Researcher: The target is a WbqC family protein from Bacteroidota.

Target sequence: MDFLLSTAYLPNIEYFGVIKTANHVWIENHETYARQTYRNRCYIAGPNGRQMLIIPVVRPNGNHTSINEILIDNKQAWQKIHWRSIETAYNRSAFFQYYKDEFETLFTEPYYKLIDFNQKALWKLLKILHIDKNILLTEKYTAEWPEEIIDLRNEIVPNRKGILSNVYFESYFQPFSPKYGFLPNLSVIDLLFNQGPYSGEYIHAIAQHIEEIIVNR

Starting minibinder sequence: MSKEEKLKKKLKDELEELMDKIHSLFYEFYDKNENKGGDNSLVKEFQKEVDAFYKKYDLIEESDNDIPELEEFIKEVKELIKKLEEEIKKL

Structure prediction before any mutation:
Amino acid sequence: MDFLLSTAYLPNIEYFGVIKTANHVWIENHETYARQTYRNRCYIAGPNGRQMLIIPVVRPNGNHTSINEILIDNKQAWQKIHWRSIETAYNRSAFFQYYKDEFETLFTEPYYKLIDFNQKALWKLLKILHIDKNILLTEKYTAEWPEEIIDLRNEIVPNRKGILSNVYFESYFQPFSPKYGFLPNLSVIDLLFNQGPYSGEYIHAIAQHIEEIIVNR
Amino acid sequence: MSKEEKLKKKLKDELEELMDKIHSLFYEFYDKNENKGGDNSLVKEFQKEVDAFYKKYDLIEESDNDIPELEEFIKEVKELIKKLEEEIKKL
Repeated sequence: MDFLLSTAYLPNIEYFGVIKTANHVWIENHETYARQTYRNRCYIAGPNGRQMLIIPVVRPNGNHTSINEILIDNKQAWQKIHWRSIETAYNRSAFFQYYKDEFETLFTEPYYKLIDFNQKALWKLLKILHIDKNILLTEKYTAEWPEEIIDLRNEIVPNRKGILSNVYFESYFQPFSPKYGFLPNLSVIDLLFNQGPYSGEYIHAIAQHIEEIIVNR
Repeated sequence: MSKEEKLKKKLKDELEELMDKIHSLFYEFYDKNENKGGDNSLVKEFQKEVDAFYKKYDLIEESDNDIPELEEFIKEVKELIKKLEEEIKKL
């Protein structure tokens, strides 16, 4: 199966399930930027519940800005704030100390284009998770792709149900879940920092369920 | 589009811009408060409020809300903006 995805900031577990299912993955690099989506937003399990992290952006062409032209607004201290939020959320998780030095560089080095940051973060996560997939950026915008390429550019979103809305996320321990319960389908870093080497098995189970949903669509 | 649908779109566009402003003001407050060695309890309080507003915003994006509901939430968002601006001025 081949998939077309949007770019995403520290993508959720569902996103990685799609990648794991795929033979090939394209990430859309020429669409008009869509606001209030996972393109610049992720969720973590913070001390007070589901906590959102948003990369602040500048749209040089307003509502007509292509995703590859979206700039990061580095006038805001987002890297410092996000990293402290991640540390607070996961400092007591079983595997955060093992991975933290590699992830910290994402929040200490400068980035200027949203797509460049998201691609760097995705590459680090794929490497850590031992996911060896061919990830390609699209070279032009095409509204309708061949049917054999499953278009998910607008299906993994925070505000509506998509084709994958019935994926089951088995619970695992999260440091604050005794306070407010298990939070499913957060950024994959929630899985990684809590499950470490067992993250691959979890993603594999998700990928099997995604394949069943797609085949039966 | 009907007049009602056009007005809903206009209100949702305004709400989207206001939510971006809340986020920007919160990060400005967070950073300035920390640089002055301020009280972290207020930062935690605003974090909870901002997260709650985004949770409500996500629910509004998933539903076919009526116009009074959108207008009431816009009013609430503007109140939080004013509160953040006032606290930033104190720094």

All structures here are computed rather than measured, as is every verdict on whether a mutation strengthens, weakens or maintains binding.

What happens on changing the binder's glutamate 16 to tyrosine?

Modeller: Predicted binding is far weaker. Glu16, in the first helix, lies against the target's Arg35 and Gln36 and forms a salt bridge with the arginine. With tyrosine, the model finds no reliable placement for the binder. Lost charge, added bulk or both could be responsible.

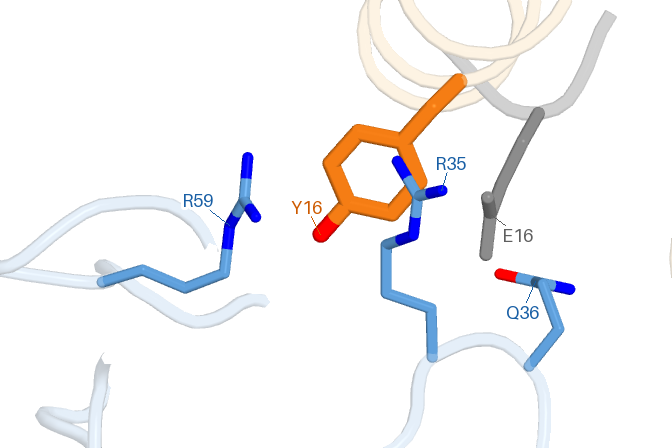
Glutamate 16 to tyrosine, with the old side chain gray, the new one orange, and target Arg35, Gln36 and Arg59 blue. In every panel, a dashed line is a polar contact in that particular model; the text counts only contacts that most of the models share.

Researcher: And aspartate 58 to asparagine, in the second helix?

Modeller: Predicted binding is about the same. The neutral amide keeps the hydrogen bond to target Tyr43 but gives up the salt bridge to target Arg41, suggesting that this charge pair is dispensable here.

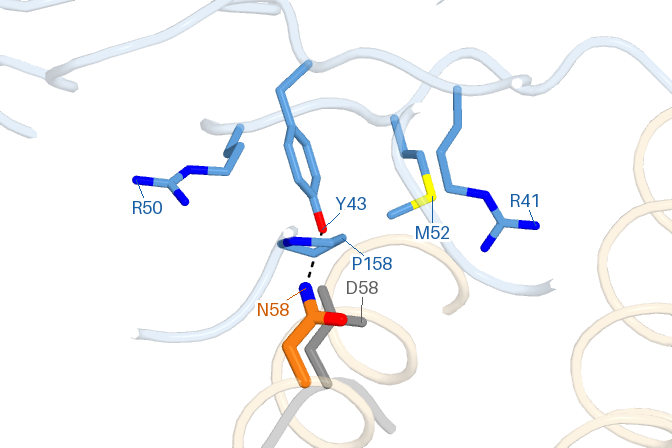
Aspartate 58 to asparagine, with target residues including Arg41 and Tyr43.

Researcher: What about lysine 48 to arginine, on that same helix?

Modeller: By the model, this candidate is about as likely to bind. Lysine rests against target Asn48, whereas arginine only grazes it. Binder Glu62 gains contact with target Lys161, with no net benefit.

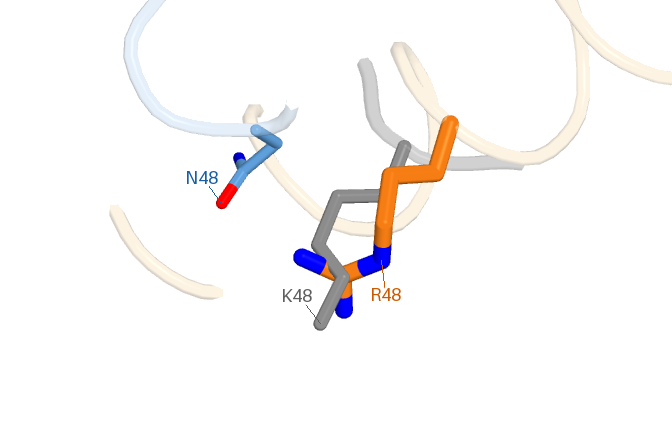
Lysine 48 to arginine, beside target Asn48.

Researcher: How does tyrosine 27 to phenylalanine fare, in the first helix?

Modeller: It is far less likely to bind, by the model. Tyr27 nestles against the target's Trp78, Ile81 and His82 and hydrogen-bonds to that histidine. Phenylalanine lacks only the hydroxyl, yet no convincing complex emerges, so the hydrogen bond probably helps anchor the ring.

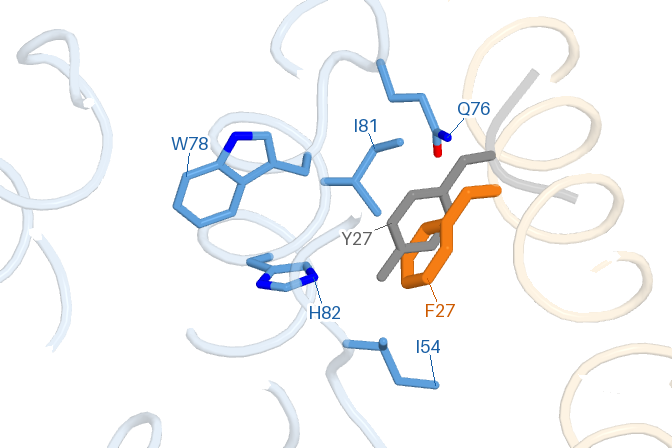
Tyrosine 27 to phenylalanine, with target residues including Trp78, Ile81 and His82.

Researcher: One turn away, what about serine 24 to threonine?

Modeller: Predicted binding is essentially unchanged. Serine hydrogen-bonds to target Gln76, while the branched threonine hardly meets it. That bond appears to contribute little.

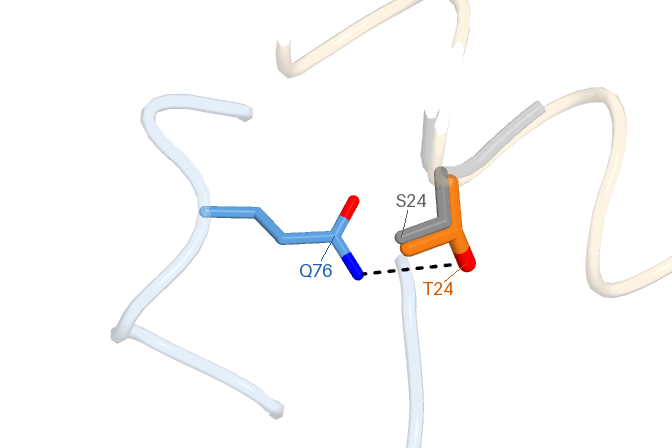
Serine 24 to threonine, beside target Gln76.

Researcher: And serine 24 to lysine?

Modeller: The model finds it about equally likely to bind. The longer side chain lies along the target's Pro56 and Gln76, hydrogen-bonds to its Val57 backbone and forms a salt bridge with its Asp73. The cost of immobilising a flexible lysine may offset these gains.

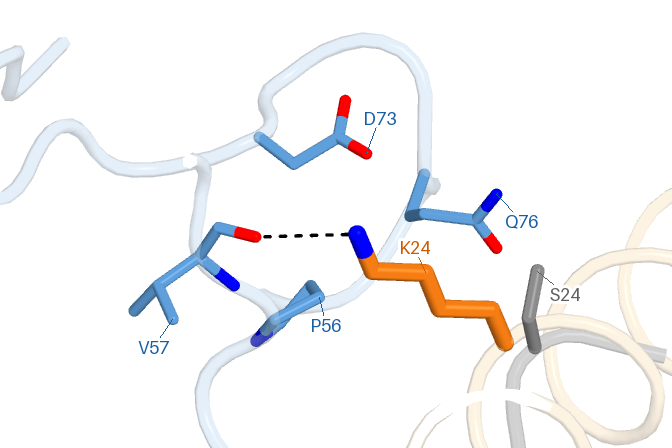
Serine 24 to lysine, with target Pro56, Val57, Asp73 and Gln76.

Researcher: What of the opposite charge, serine 24 to aspartate?

Modeller: Predicted binding holds about level. Aspartate preserves the hydrogen bond to target Gln76 and adds no new contact. The starting sequence remains the best design so far.

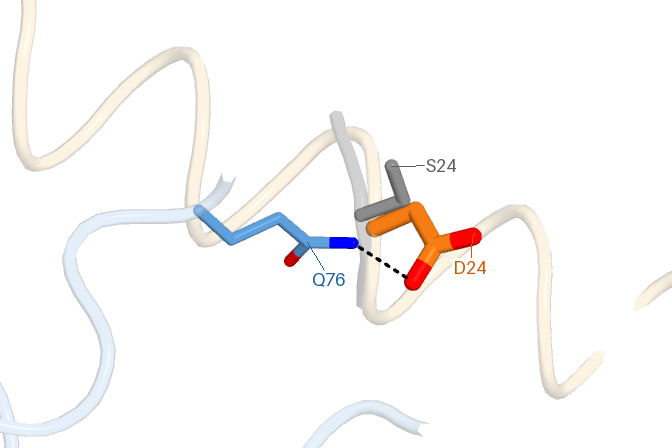
Serine 24 to aspartate, beside target Gln76.

Researcher: In the second helix, what does tyrosine 54 to phenylalanine do?

Modeller: Predicted binding is stronger, making this the best design so far. Both rings sit against the target's Met52 and Ile54, so the contacts alone don't explain the gain. Plausibly, this nonpolar patch prefers a ring without a hydroxyl that must shed water.

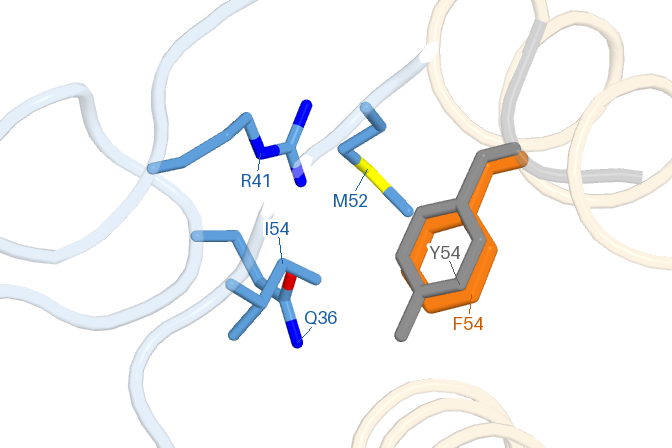
Tyrosine 54 to phenylalanine, with target Gln36, Arg41, Met52 and Ile54.

Researcher: With Phe54 carried forward, what comes of serine 24 to lysine?

Modeller: This candidate is far less likely to bind, by the model. Ser24 now only brushes target Gln76. Lysine leans on that glutamine without its earlier links to the target's Pro56, Val57 and Asp73, while binder Tyr27 gains a hydrogen bond to the backbone of target Ile54. These contacts don't account for so large a drop, but a mutation tolerated in one design can evidently be costly in another.

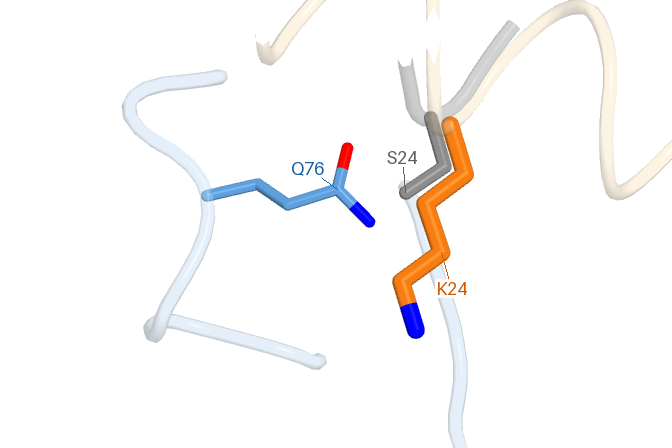
Serine 24 to lysine, beside target Gln76.

Researcher: What about tyrosine 57 to glutamate, in the second helix?

Modeller: The model makes it more likely to bind. Tyrosine simply rests against target Gln36. Glutamate keeps that contact, hydrogen-bonds to Gln36 through its own backbone and adds a salt bridge with target Arg35. An acid probably suits this positively charged loop better.

Elsewhere, binder Glu16 gains a salt bridge to target Arg59, and binder Tyr27 bonds to the target's Ile54 backbone. Binder Asp58 switches its hydrogen bond from target Tyr43 to Gln36, while binder Asp20 loses its bond to that glutamine. The best design so far now carries Phe54 and Glu57.

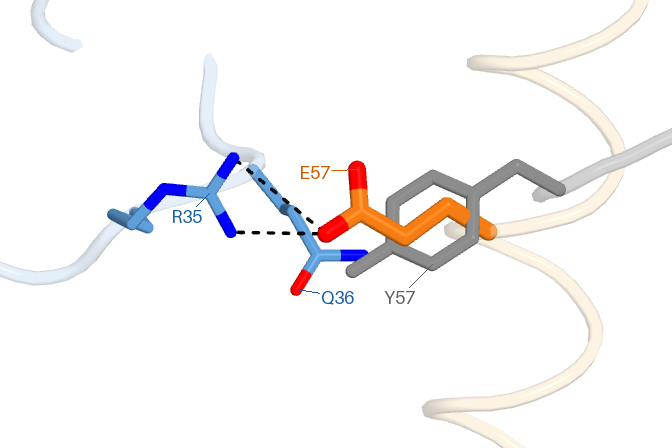
Tyrosine 57 to glutamate, with target Arg35 and Gln36.

Researcher: On that design, how does serine 24 to lysine fare?

Modeller: Predicted binding is much weaker. Serine scarcely reaches target Gln76, yet with lysine the binder has no dependable bound arrangement. Such a faint original contact leaves the cause unclear.

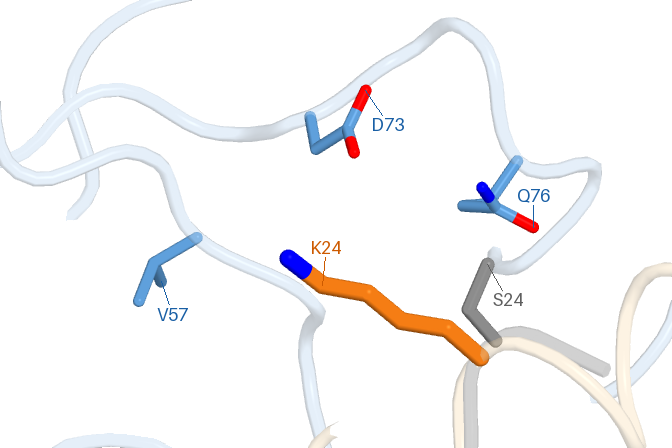
Serine 24 to lysine, with target Val57, Asp73 and Gln76.

Researcher: And tyrosine 30 to isoleucine, in the first helix?

Modeller: By the model, it is much less likely to bind. Tyr30 lies against target Ile81, and isoleucine yields no trustworthy complex. A shorter, branched side chain may fail to cover the surface that the ring reaches, despite being hydrophobic.

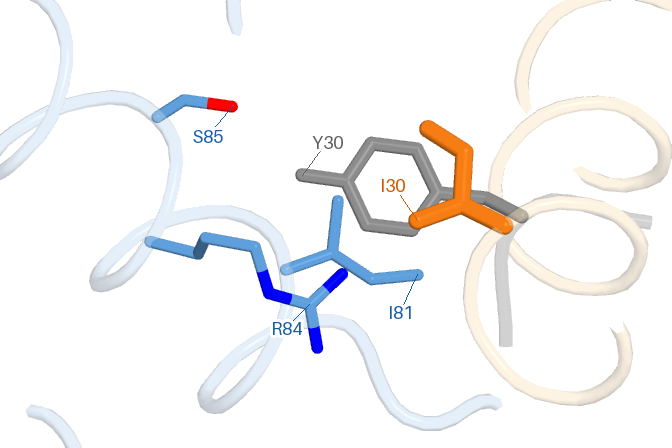
Tyrosine 30 to isoleucine, with target Ile81, Arg84 and Ser85.

Researcher: What does glutamate 16 to aspartate do?

Modeller: It makes predicted binding far weaker. Glutamate pairs with the target's Arg35 and Arg59, while the shorter aspartate holds only Arg35. Binder Tyr27 also loses its bond to the target's Ile54 backbone. Together with the tyrosine result, this suggests that position 16 needs both negative charge and reach.

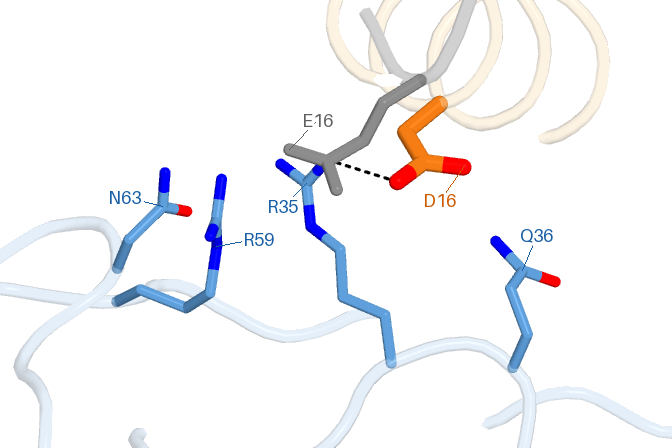
Glutamate 16 to aspartate, with target Arg35, Gln36, Arg59 and Asn63.

Researcher: How about valine 50 to leucine, in the second helix?

Modeller: Predicted binding is weaker. Neither side chain touches the target consistently, so the larger leucine may act by shifting the binder's helices. Binder Glu16 loses its salt bridge to target Arg59 and moves its packing from target Arg35 to Gln36, and binder Glu57 loses its bridge to Arg35. New links from binder Glu17 to target Arg35 and binder Ser24 to target Gln76 apparently don't compensate.

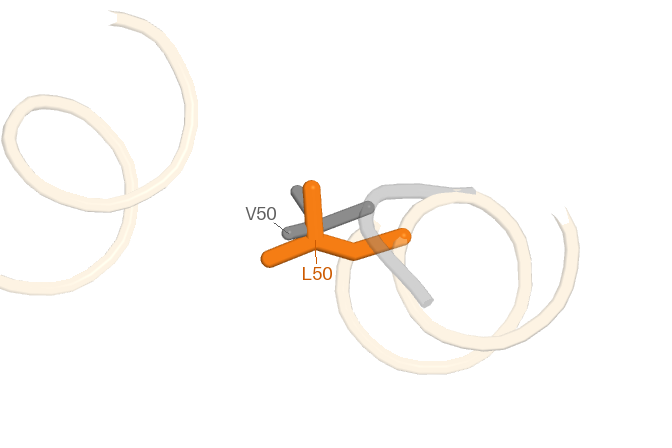
Valine 50 to leucine, with no target residue close enough to be drawn.

Researcher: And serine 24 to glutamine?

Modeller: That candidate is far less likely to bind, by the model. Serine only skims target Gln76, and with glutamine the binder cannot be placed with confidence. This design may have less tolerance for long side chains here than the starting one, though the contacts don't show why.

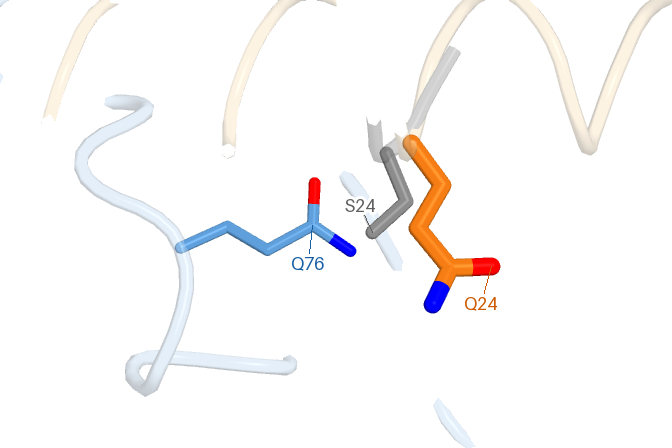
Serine 24 to glutamine, beside target Gln76.

Researcher: Which design is best overall?

Modeller: The one combining tyrosine 54 to phenylalanine with tyrosine 57 to glutamate. Its predicted binding is far stronger than the starting design's, and its interface is modelled with confidence.

Final sequence: MSKEEKLKKKLKDELEELMDKIHSLFYEFYDKNENKGGDNSLVKEFQKEVDAFFKKEDLIEESDNDIPELEEFIKEVKELIKKLEEEIKKL

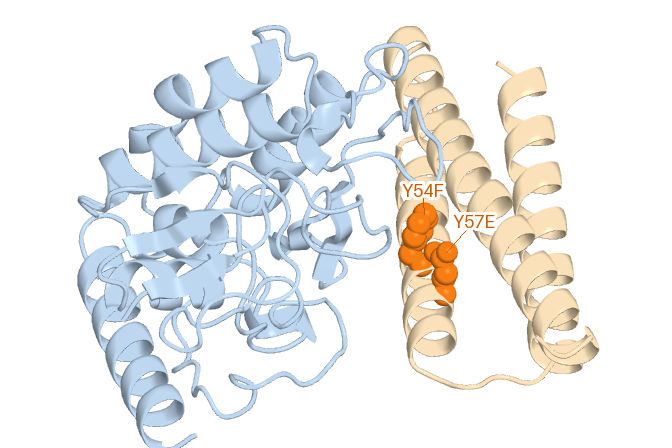
The whole final complex, with the target pale blue, the binder pale orange and the side chains that differ from the start as orange spheres.

Researcher: What does this target want from a binder?

Modeller: The predictions favor acids facing the target's basic loops: a full-length glutamate at binder position 16 for Arg35 and Arg59, and glutamate at 57 for Arg35 and Gln36. They also favor particular rings: tyrosine at 27, with its hydroxyl, against the target's Trp78, Ile81 and His82; tyrosine at 30 over its Ile81; and phenylalanine at 54 on its Met52 and Ile54. Binder Asp20 pairs with target Arg35, and binder Asp31 and Glu34 with the target's Lys80 and Arg84 patch, though no mutation tests their importance.

The predictions argue against shortening Glu16 or making it aromatic, removing the hydroxyl of Tyr27, trading Tyr30 for isoleucine, or enlarging Val50. In the improved binder, they favor keeping the small serine at 24 and avoiding lysine or glutamine there.